A glutamine on one strand of the target, a bacterial DUF4430 domain-containing protein, lies where the heavy and light chains of the starting antibody Fv meet. All structures and outcomes described here are computed predictions, and real binding may differ.

Target: MFNSTKVRTAITALAVSVTAFAGVAGAQAAGKSDTKVSIKGDNGDYYGYVKSSDADNCANGRLVKVFKQKGSDQDPKHDLKIGTDTAQPNGTKYMWAIGNSGYKHGKFYAKVGKTDMCKGATSKTIER

Starting design: VH: EVQLVESGGGLVQPKGSLKLSCAASGFTFSDYFMNWVRQAPGKGLEWVARINKKRFSYATYYADSVKDRFTISRDDSQSMLYLQMNNLKTEDTAMYYCVRKTFGVADGVTTRYFDYWGQGTLVTVSA VL: DIQMTQSTSSLSASLGDRVTISCRASQDIENFLNWYQQKPDGTVKVLIYYASNLASGVPSRFSGSGSGTDYSLTISNLEQEDIATYFCQQGLTASLTFGGGTKLEIK

Here is the predicted structure of the unmutated complex.
């Protein structure tokens, strides 16, 4: 299991640099790595992968939230969050999984939020 | 009734090996992620290992403290969970629990927790 | 990873008391918080999941509350069988980290 002590300190270094030149705040946005998240589902099991060019910081241990979509558009603030997982190594990829959710039918998608070092991402919606 | 019964604990010397077993009954074993959790004397609970179900390729995960020394496995046809423990250390002395992980629904959210625990089997690693 | 802290390692109370056991997470765990009871004989059962939901067969004198980083287990009208050690556990991430436990004794 991950002892997820991988707190993203790169923003701290950038914030220190920004403080030396300009002070505050803007260091949080600089240089974030891209993220992609995928979703598959079958019979109430939902699973997928997180990918990033900076996998150690942005895929390994990355928190994934899974939603049941209520309307025609993805709306994480109002859609039903049906569970979470952190992506863990599975061969060369980083897999997340939620088993036996009880949600066998509907529209579903996965979302990863932005972090200090990593851009957020949202999967496409699957219907089941 | 759900039952989890561990066996195979005992006294072993450092650098020795031991294999724990857990016999499951009262539920469809193959539908569940299974875990080992341990407790050293006078200490708290420590998760040790997990094995996922067949859909997730029986993927296995380990606490850093046991990685590369312990191997979790399962036999779904016999409803058995195993823990092979190699290169044992005195700090591995603990009660070892076989634990079922479930995904329950609360307020519309699927959550995970350990809903059934075995009685435990004691492993003592002593020079 | 997420550290779970139970700042009180043991406490004593009288039968009939209302007892509150606290648990703090190192980051927001979004109500993914479970409570377990370990009896003196070593048997463990789940009491509460998702912060406030009683597991099957758990007496209603147990309740859970909290949000964000701060969570509590409350036992109303303490009974003799409630002598146990109580562990919180975060369920947000796959690591499922436990707190250190709070041993409850009855005077």
């Amino acid at each position: 299991m991950f002892n997820s002590t991988k707190v993203r300190t790169a923003i701290t270094a950038l914030a220190v640099s920004v403080t030396a030149f300009a002070g505050v705040a803007g260091a949080q946005a600089a240089g974030k790595s891209d993220t992609k998240v995928s979703i598959k589902g079958d019979n109430g099991d939902y699973y997928g992968y997180v990918k990033s060019s900076d996998a150690d910081n942005c895929a390994n241990g990355r928190l994934v939230k899974v939603f049941k979509q209520k309307g025609s558009d993805q709306d994480p603030k109002h859609d039903l969050k049906i569970g979470t997982d952190t992506a863990q190594p599975n061969g060369t990829k980083y897999m997340w999984a939620i088993g036996n959710s009880g949600y066998k039918h509907g529209k579903f998608y996965a979302k990863v939020g932005k972090t200090d070092m990593c851009k957020g991402a949202t999967s496409k919606t699957i219907e089941r | 009734e759900v039952q989890l019964v561990e066996s195979g604990g005992g006294l072993v010397q450092p650098k020795g090996s031991l294999k724990l077993s857990c016999a499951a009954s009262g539920f469809t074993f193959s539908d569940y992620f299974m875990n080992w959790v341990r407790q050293a004397p006078g200490k708290g609970l420590e998760w040790v290992a997990r094995i996922n179900k067949k859909r997730f390729s029986y993927a296995t995960y380990y606490a850093d403290s046991v990685k590369d020394r312990f191997t979790i496995s399962r036999d779904d046809s016999q409803s058995m969970l195993y823990l092979q423990m190699n290169n044992l250390k005195t700090e591995d002395t603990a009660m070892y629990y076989c634990v079922r992980k479930t995904f329950g629904v609360a307020d519309g959210v699927t959550t995970r927790y350990f809903d059934y625990w075995g009685q435990g089997t004691l492993v003592t690693v002593s020079a | 990873d997420i550290q779970m802290t139970q700042s009180t390692s043991s406490l004593s109370a009288s039968l009939g008391d209302r007892v509150t056991i606290s648990c703090r997470a190192s980051q927001d765990i979004e109500n993914f918080l479970n409570w377990y009871q370990q009896k003196p004989d070593g048997t463990v059962k789940v009491l509460i999941y998702y912060a406030s939901n009683l597991a099957s067969g758990v007496p209603s004198r147990f309740s859970g509350s909290g949000s964000g980083t701060d969570y509590s287990l409350t036992i109303s009208n303490l009974e003799q069988e409630d002598i146990a050690t109580y562990f919180c556990q975060q369920g947000l991430t796959a690591s499922l980290t436990f707190g250190g436990g709070t041993k409850l004794e009855i005077k």

Numbering is sequential along each chain and follows no antibody scheme. Antibody residues are marked heavy or light; unmarked residues, such as that glutamine, Q88, belong to the target. Each mutant is compared with the template, the best design so far.

The first mutant changes A to I at light position 94, in CDR-L3, where alanine rests against Q88 and hydrogen-bonds to T86 through its backbone. Predicted recognition of the target is poorer than in the template. Isoleucine still meets Q88 but loses the hydrogen bond, perhaps because its bulk displaces the loop.

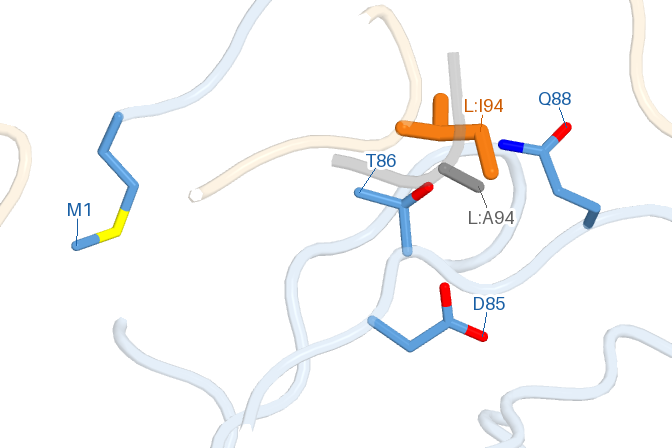
A to I at light position 94, with the old side chain gray, the new one orange, and target D85, T86 and Q88 blue. These views use one predicted model apiece and draw its polar contacts as dashes; some don't hold up in repeat predictions, and the text doesn't count them.

The same light substitution is next combined with R to L at heavy position 55 and F to R at heavy position 56. In CDR-H2, heavy R55 forms salt bridges with D42 and D45, while heavy F56 covers D45, Y47, M95, A97 and G99. Relative to the template, the combination seems to strongly disfavor modelled complex formation. No reliable pose emerges. Lost charge pairing and aromatic packing are plausible causes, but cannot be separated.

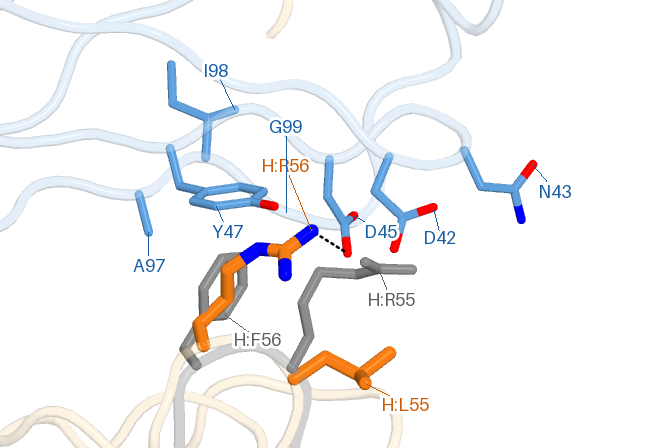
R to L at heavy position 55 and F to R at heavy position 56, near target D42, D45 and Y47.

A to L at light position 94 again replaces the alanine beside T86 and Q88. Predicted affinity relative to the template falls. Leucine only grazes these residues, and the backbone bonds from this position to T86 and from light L92 to T84 disappear. Like isoleucine, it appears to crowd the loop.

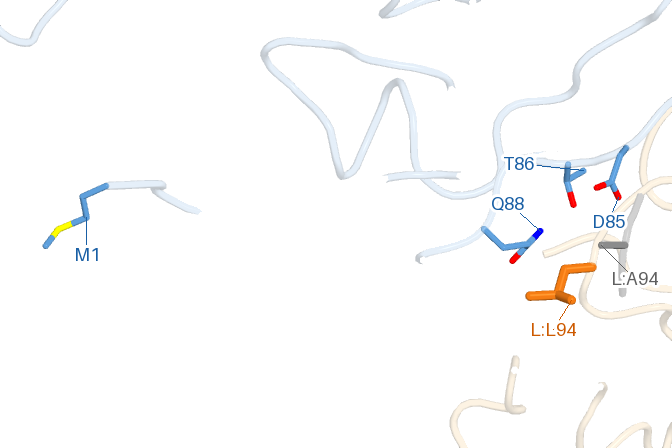
A to L at light position 94, near target T86 and Q88.

R to S at heavy position 112, in CDR-H3, replaces an arginine that pairs with D85 and hydrogen-bonds to the T84 backbone. In predicted binding, this mutant is severely impaired. The antibody cannot be placed with confidence, probably because a short, neutral serine supplies neither the reach nor the charge of arginine.

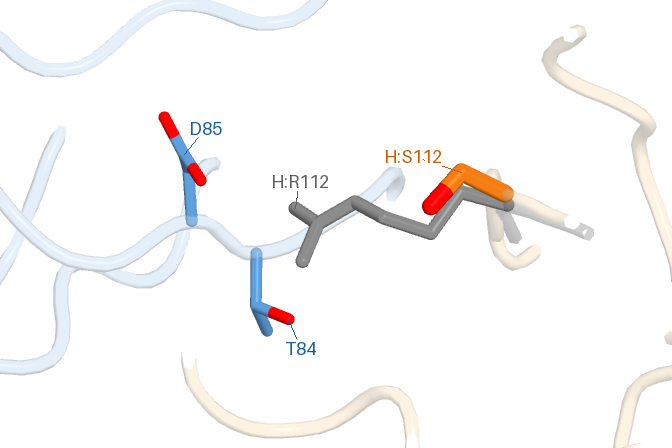
R to S at heavy position 112, beside target T84 and D85.

D to N at heavy position 31 alters a CDR-H1 residue whose backbone hydrogen-bonds to N100. Predicted recognition is about equal to that of the template, which is retained. Asparagine makes only marginal contact with N100, suggesting that neither the bond nor the negative charge contributes much.

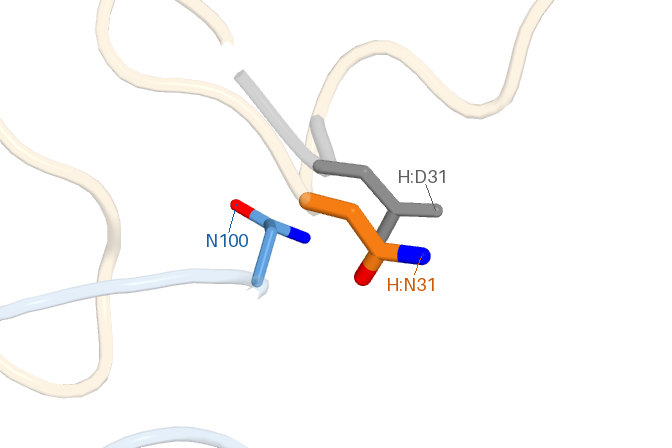
D to N at heavy position 31, beside target N100.

A to S at light position 94 adds a hydroxyl to the small residue facing T86 and Q88. Relative to the template, this substitution is predicted to strongly favor complex formation, and it is carried forward. Serine preserves the alanine contacts and adds hydrogen bonds to D85, T86 and Q88, including the T86 backbone. It seems small enough to fit while satisfying the polar groups around it.

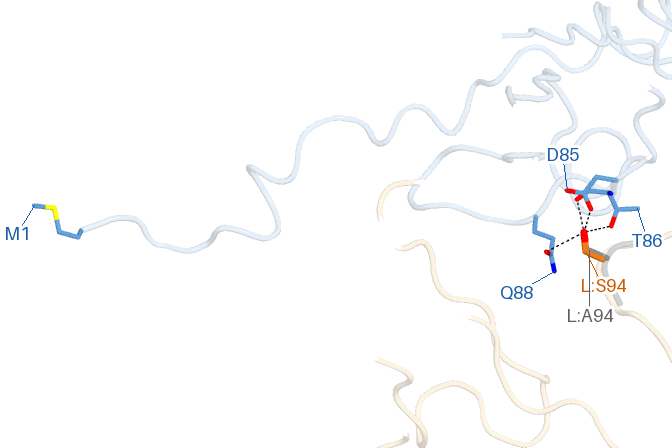
A to S at light position 94, near target D85, T86 and Q88.

The next mutant pairs S to R at light position 94, replacing that hydrogen-bonding serine, with G to N at heavy position 108, whose backbone bonds to Y103. Computed affinity relative to the template falls sharply. Heavy N108 keeps its backbone bond, adds a side-chain bond to Y103 and touches L80, whereas light R94 retains only packing against Q88. Loss of the serine network is a likely cause, although neither substitution is tested alone.

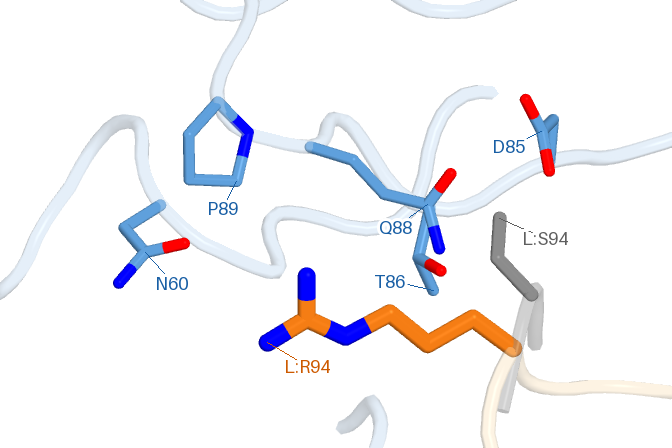
S to R at light position 94, near target D85, T86, Q88 and P89.

T to V at heavy position 110 alters a CDR-H3 threonine that lies against I98 and S101 and bonds to the I82 backbone through both its own backbone and its hydroxyl. Binding is expected to be impaired. Valine keeps the backbone pairing and extends the packing to I82 and Y103, which apparently does not make up for the missing hydroxyl bond.

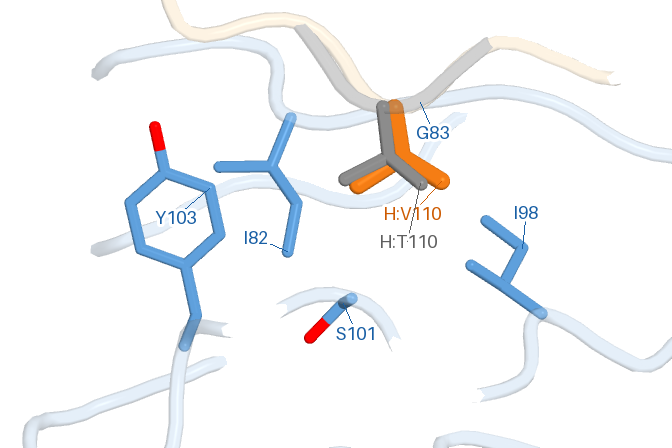
T to V at heavy position 110, among target I82, I98, S101 and Y103.

F to L at heavy position 56 is combined with L to V at light position 92. The phenylalanine spans the patch around Y47 and A97, and the leucine contacts L63 and T84. Modelled recognition is poorer than in the template. Heavy L56 reaches only Y47, and light V92 stops packing against T84 but keeps its backbone bond. Nearby, heavy F33 gains contact with A97 and G99, heavy R50 switches from Q88 to D85, and heavy T110 leaves I98. Either smaller side chain may fill its site less well.

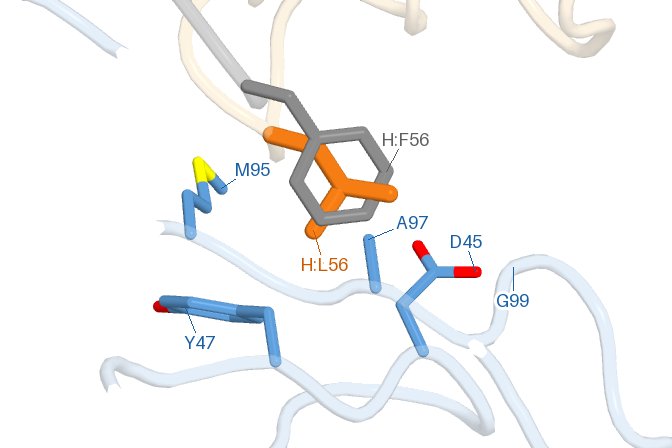
F to L at heavy position 56, near target D45, Y47, M95 and A97.

F to Y at light position 32 adds a hydroxyl to a CDR-L1 ring resting on T84. Relative to the template, the substitution is predicted to strongly disfavor complex formation. Tyrosine rests on T84 as well, so the contacts do not explain the loss.

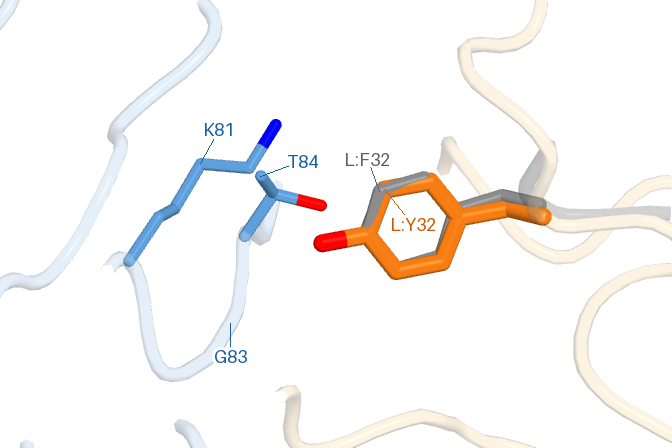
F to Y at light position 32, near target K81, G83 and T84.

Another mutant combines K to Y at heavy position 53, T to G at light position 93 and S to P at light position 95. The lysine pairs with D45 and bonds to N100, the threonine touches T86, and the serine has no stable partner. Predicted affinity rises, and this mutant becomes the template. Heavy Y53 lies against D45 and hydrogen-bonds to it, while light G93 and light P95 only brush the target. The heavy T60 backbone gains a bond to N90, and heavy Y61 reaches P89 and N90, although heavy F56 loses M95 and the light S94 side chain loses its bonds to T86. The benefit may reflect a small resettling of the interface and cannot be assigned to one substitution.

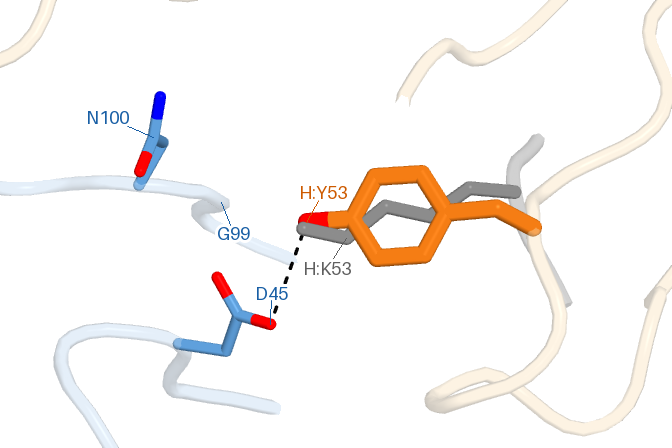
K to Y at heavy position 53, near target D45, G99 and N100.

F to H at heavy position 56 is then joined by E to Y at light position 30 and L to R at light position 92. The phenylalanine covers D45, Y47 and A97, the glutamate forms salt bridges with K65 and K81, and the leucine engages L63 and T84. In computed binding, the mutant is greatly impaired. The pose shifts, placing heavy H56 against Y47 and M95, light Y30 against L63, and light R92 against G61 and T86. The lysine salt bridges vanish, as do heavy-chain bonds to Q88 and N90 and the contact of heavy F103 with I98. Together these losses probably outweigh the new contacts.

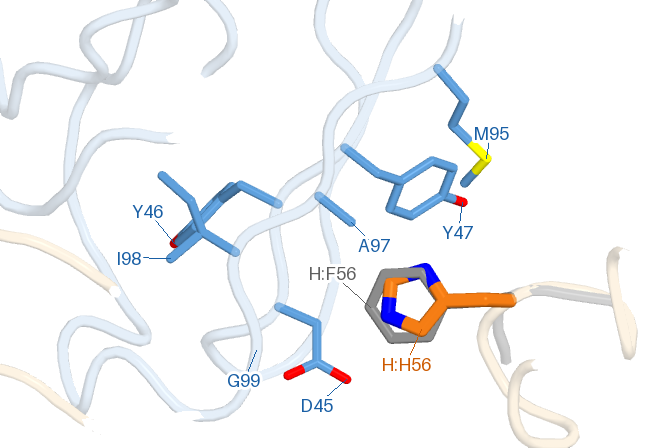
F to H at heavy position 56, near target D45, Y47, M95 and A97.

R to Y at heavy position 50 and Y to M at heavy position 53 accompany F to E at light position 32. The original heavy residues hydrogen-bond to Q88 and D45, respectively, and the phenylalanine now only skims T84. Predicted recognition is far poorer than in the template. Each replacement makes little contact, and both hydrogen bonds disappear, as do the heavy T60 bond to N90 and heavy R55 packing against D42. Weaker polar anchoring may be responsible, despite gains at heavy F56 and light S94.

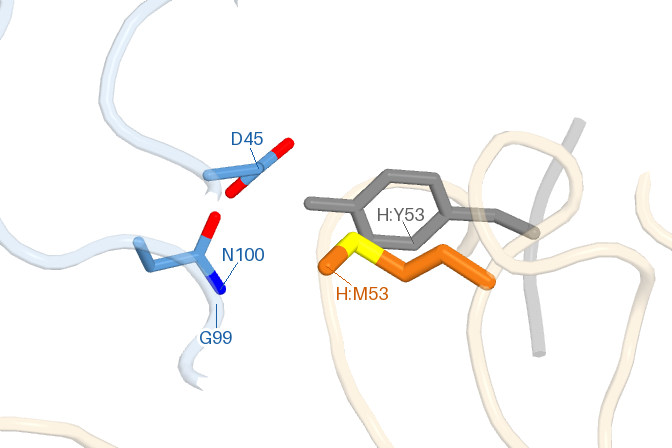
Y to M at heavy position 53, near target D45, G99 and N100.

A to D at heavy position 59 is paired with T to V at heavy position 110. The alanine scarcely reaches N90, while the threonine still bonds to I82 and contacts I98 and S101. Relative to the template, the pair seems to favor modelled complex formation, and both are kept. Heavy D59 settles against N90, and heavy V110 retains the threonine contacts except for the hydroxyl bond. Because valine alone was unfavorable earlier, aspartate may supply the gain, but it is not tested separately and the template has since changed.

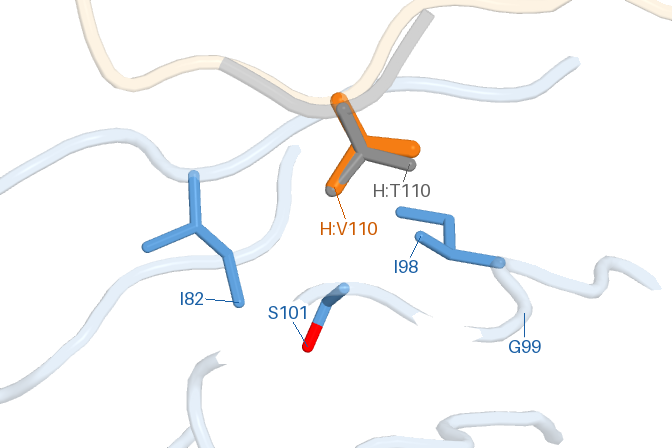
T to V at heavy position 110, near target I82, I98 and S101.

This mutant is the best design overall, with a confidently modelled interface and far better predicted binding than the start. It carries heavy Y53, D59 and V110 together with light G93, S94 and P95.

Final design: VH: EVQLVESGGGLVQPKGSLKLSCAASGFTFSDYFMNWVRQAPGKGLEWVARINYKRFSYDTYYADSVKDRFTISRDDSQSMLYLQMNNLKTEDTAMYYCVRKTFGVADGVVTRYFDYWGQGTLVTVSA VL: DIQMTQSTSSLSASLGDRVTISCRASQDIENFLNWYQQKPDGTVKVLIYYASNLASGVPSRFSGSGSGTDYSLTISNLEQEDIATYFCQQGLGSPLTFGGGTKLEIK

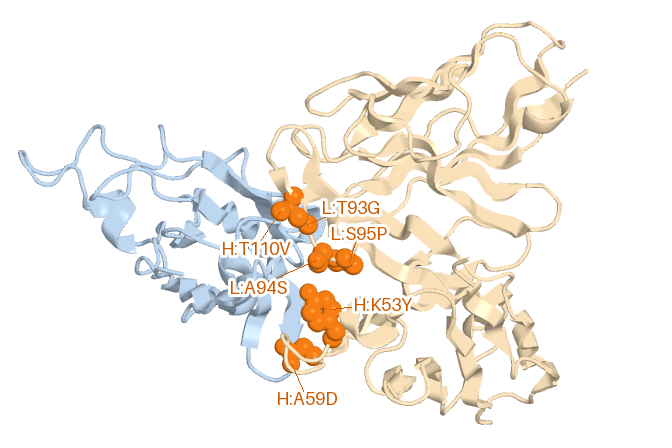
The final complex, with the target pale blue, the antibody pale orange and side chains that differ from the start as orange spheres.

The predictions favor a binder that satisfies the polar strand from T84 to Q88. The clearest preferences are serine at light position 94 and arginine at heavy position 112, both engaging D85, supported by heavy R50 at Q88 and light L92 at L63 and T84. Combined substitutions suggest, less firmly, keeping a positive charge at heavy position 55 for D42 and D45, a negative charge at light position 30 for K65 and K81, phenylalanine at heavy position 56 over Y47 and A97, and a hydrogen-bond donor at heavy position 53 for D45. The best models also preserve backbone pairing between heavy position 110 and I82 and bring heavy positions 59 to 61 against N90. The predictions disfavor bulky side chains at light position 94, tyrosine at light position 32, valine introduced alone at heavy position 110, and removal of a salt bridge without a compensating contact.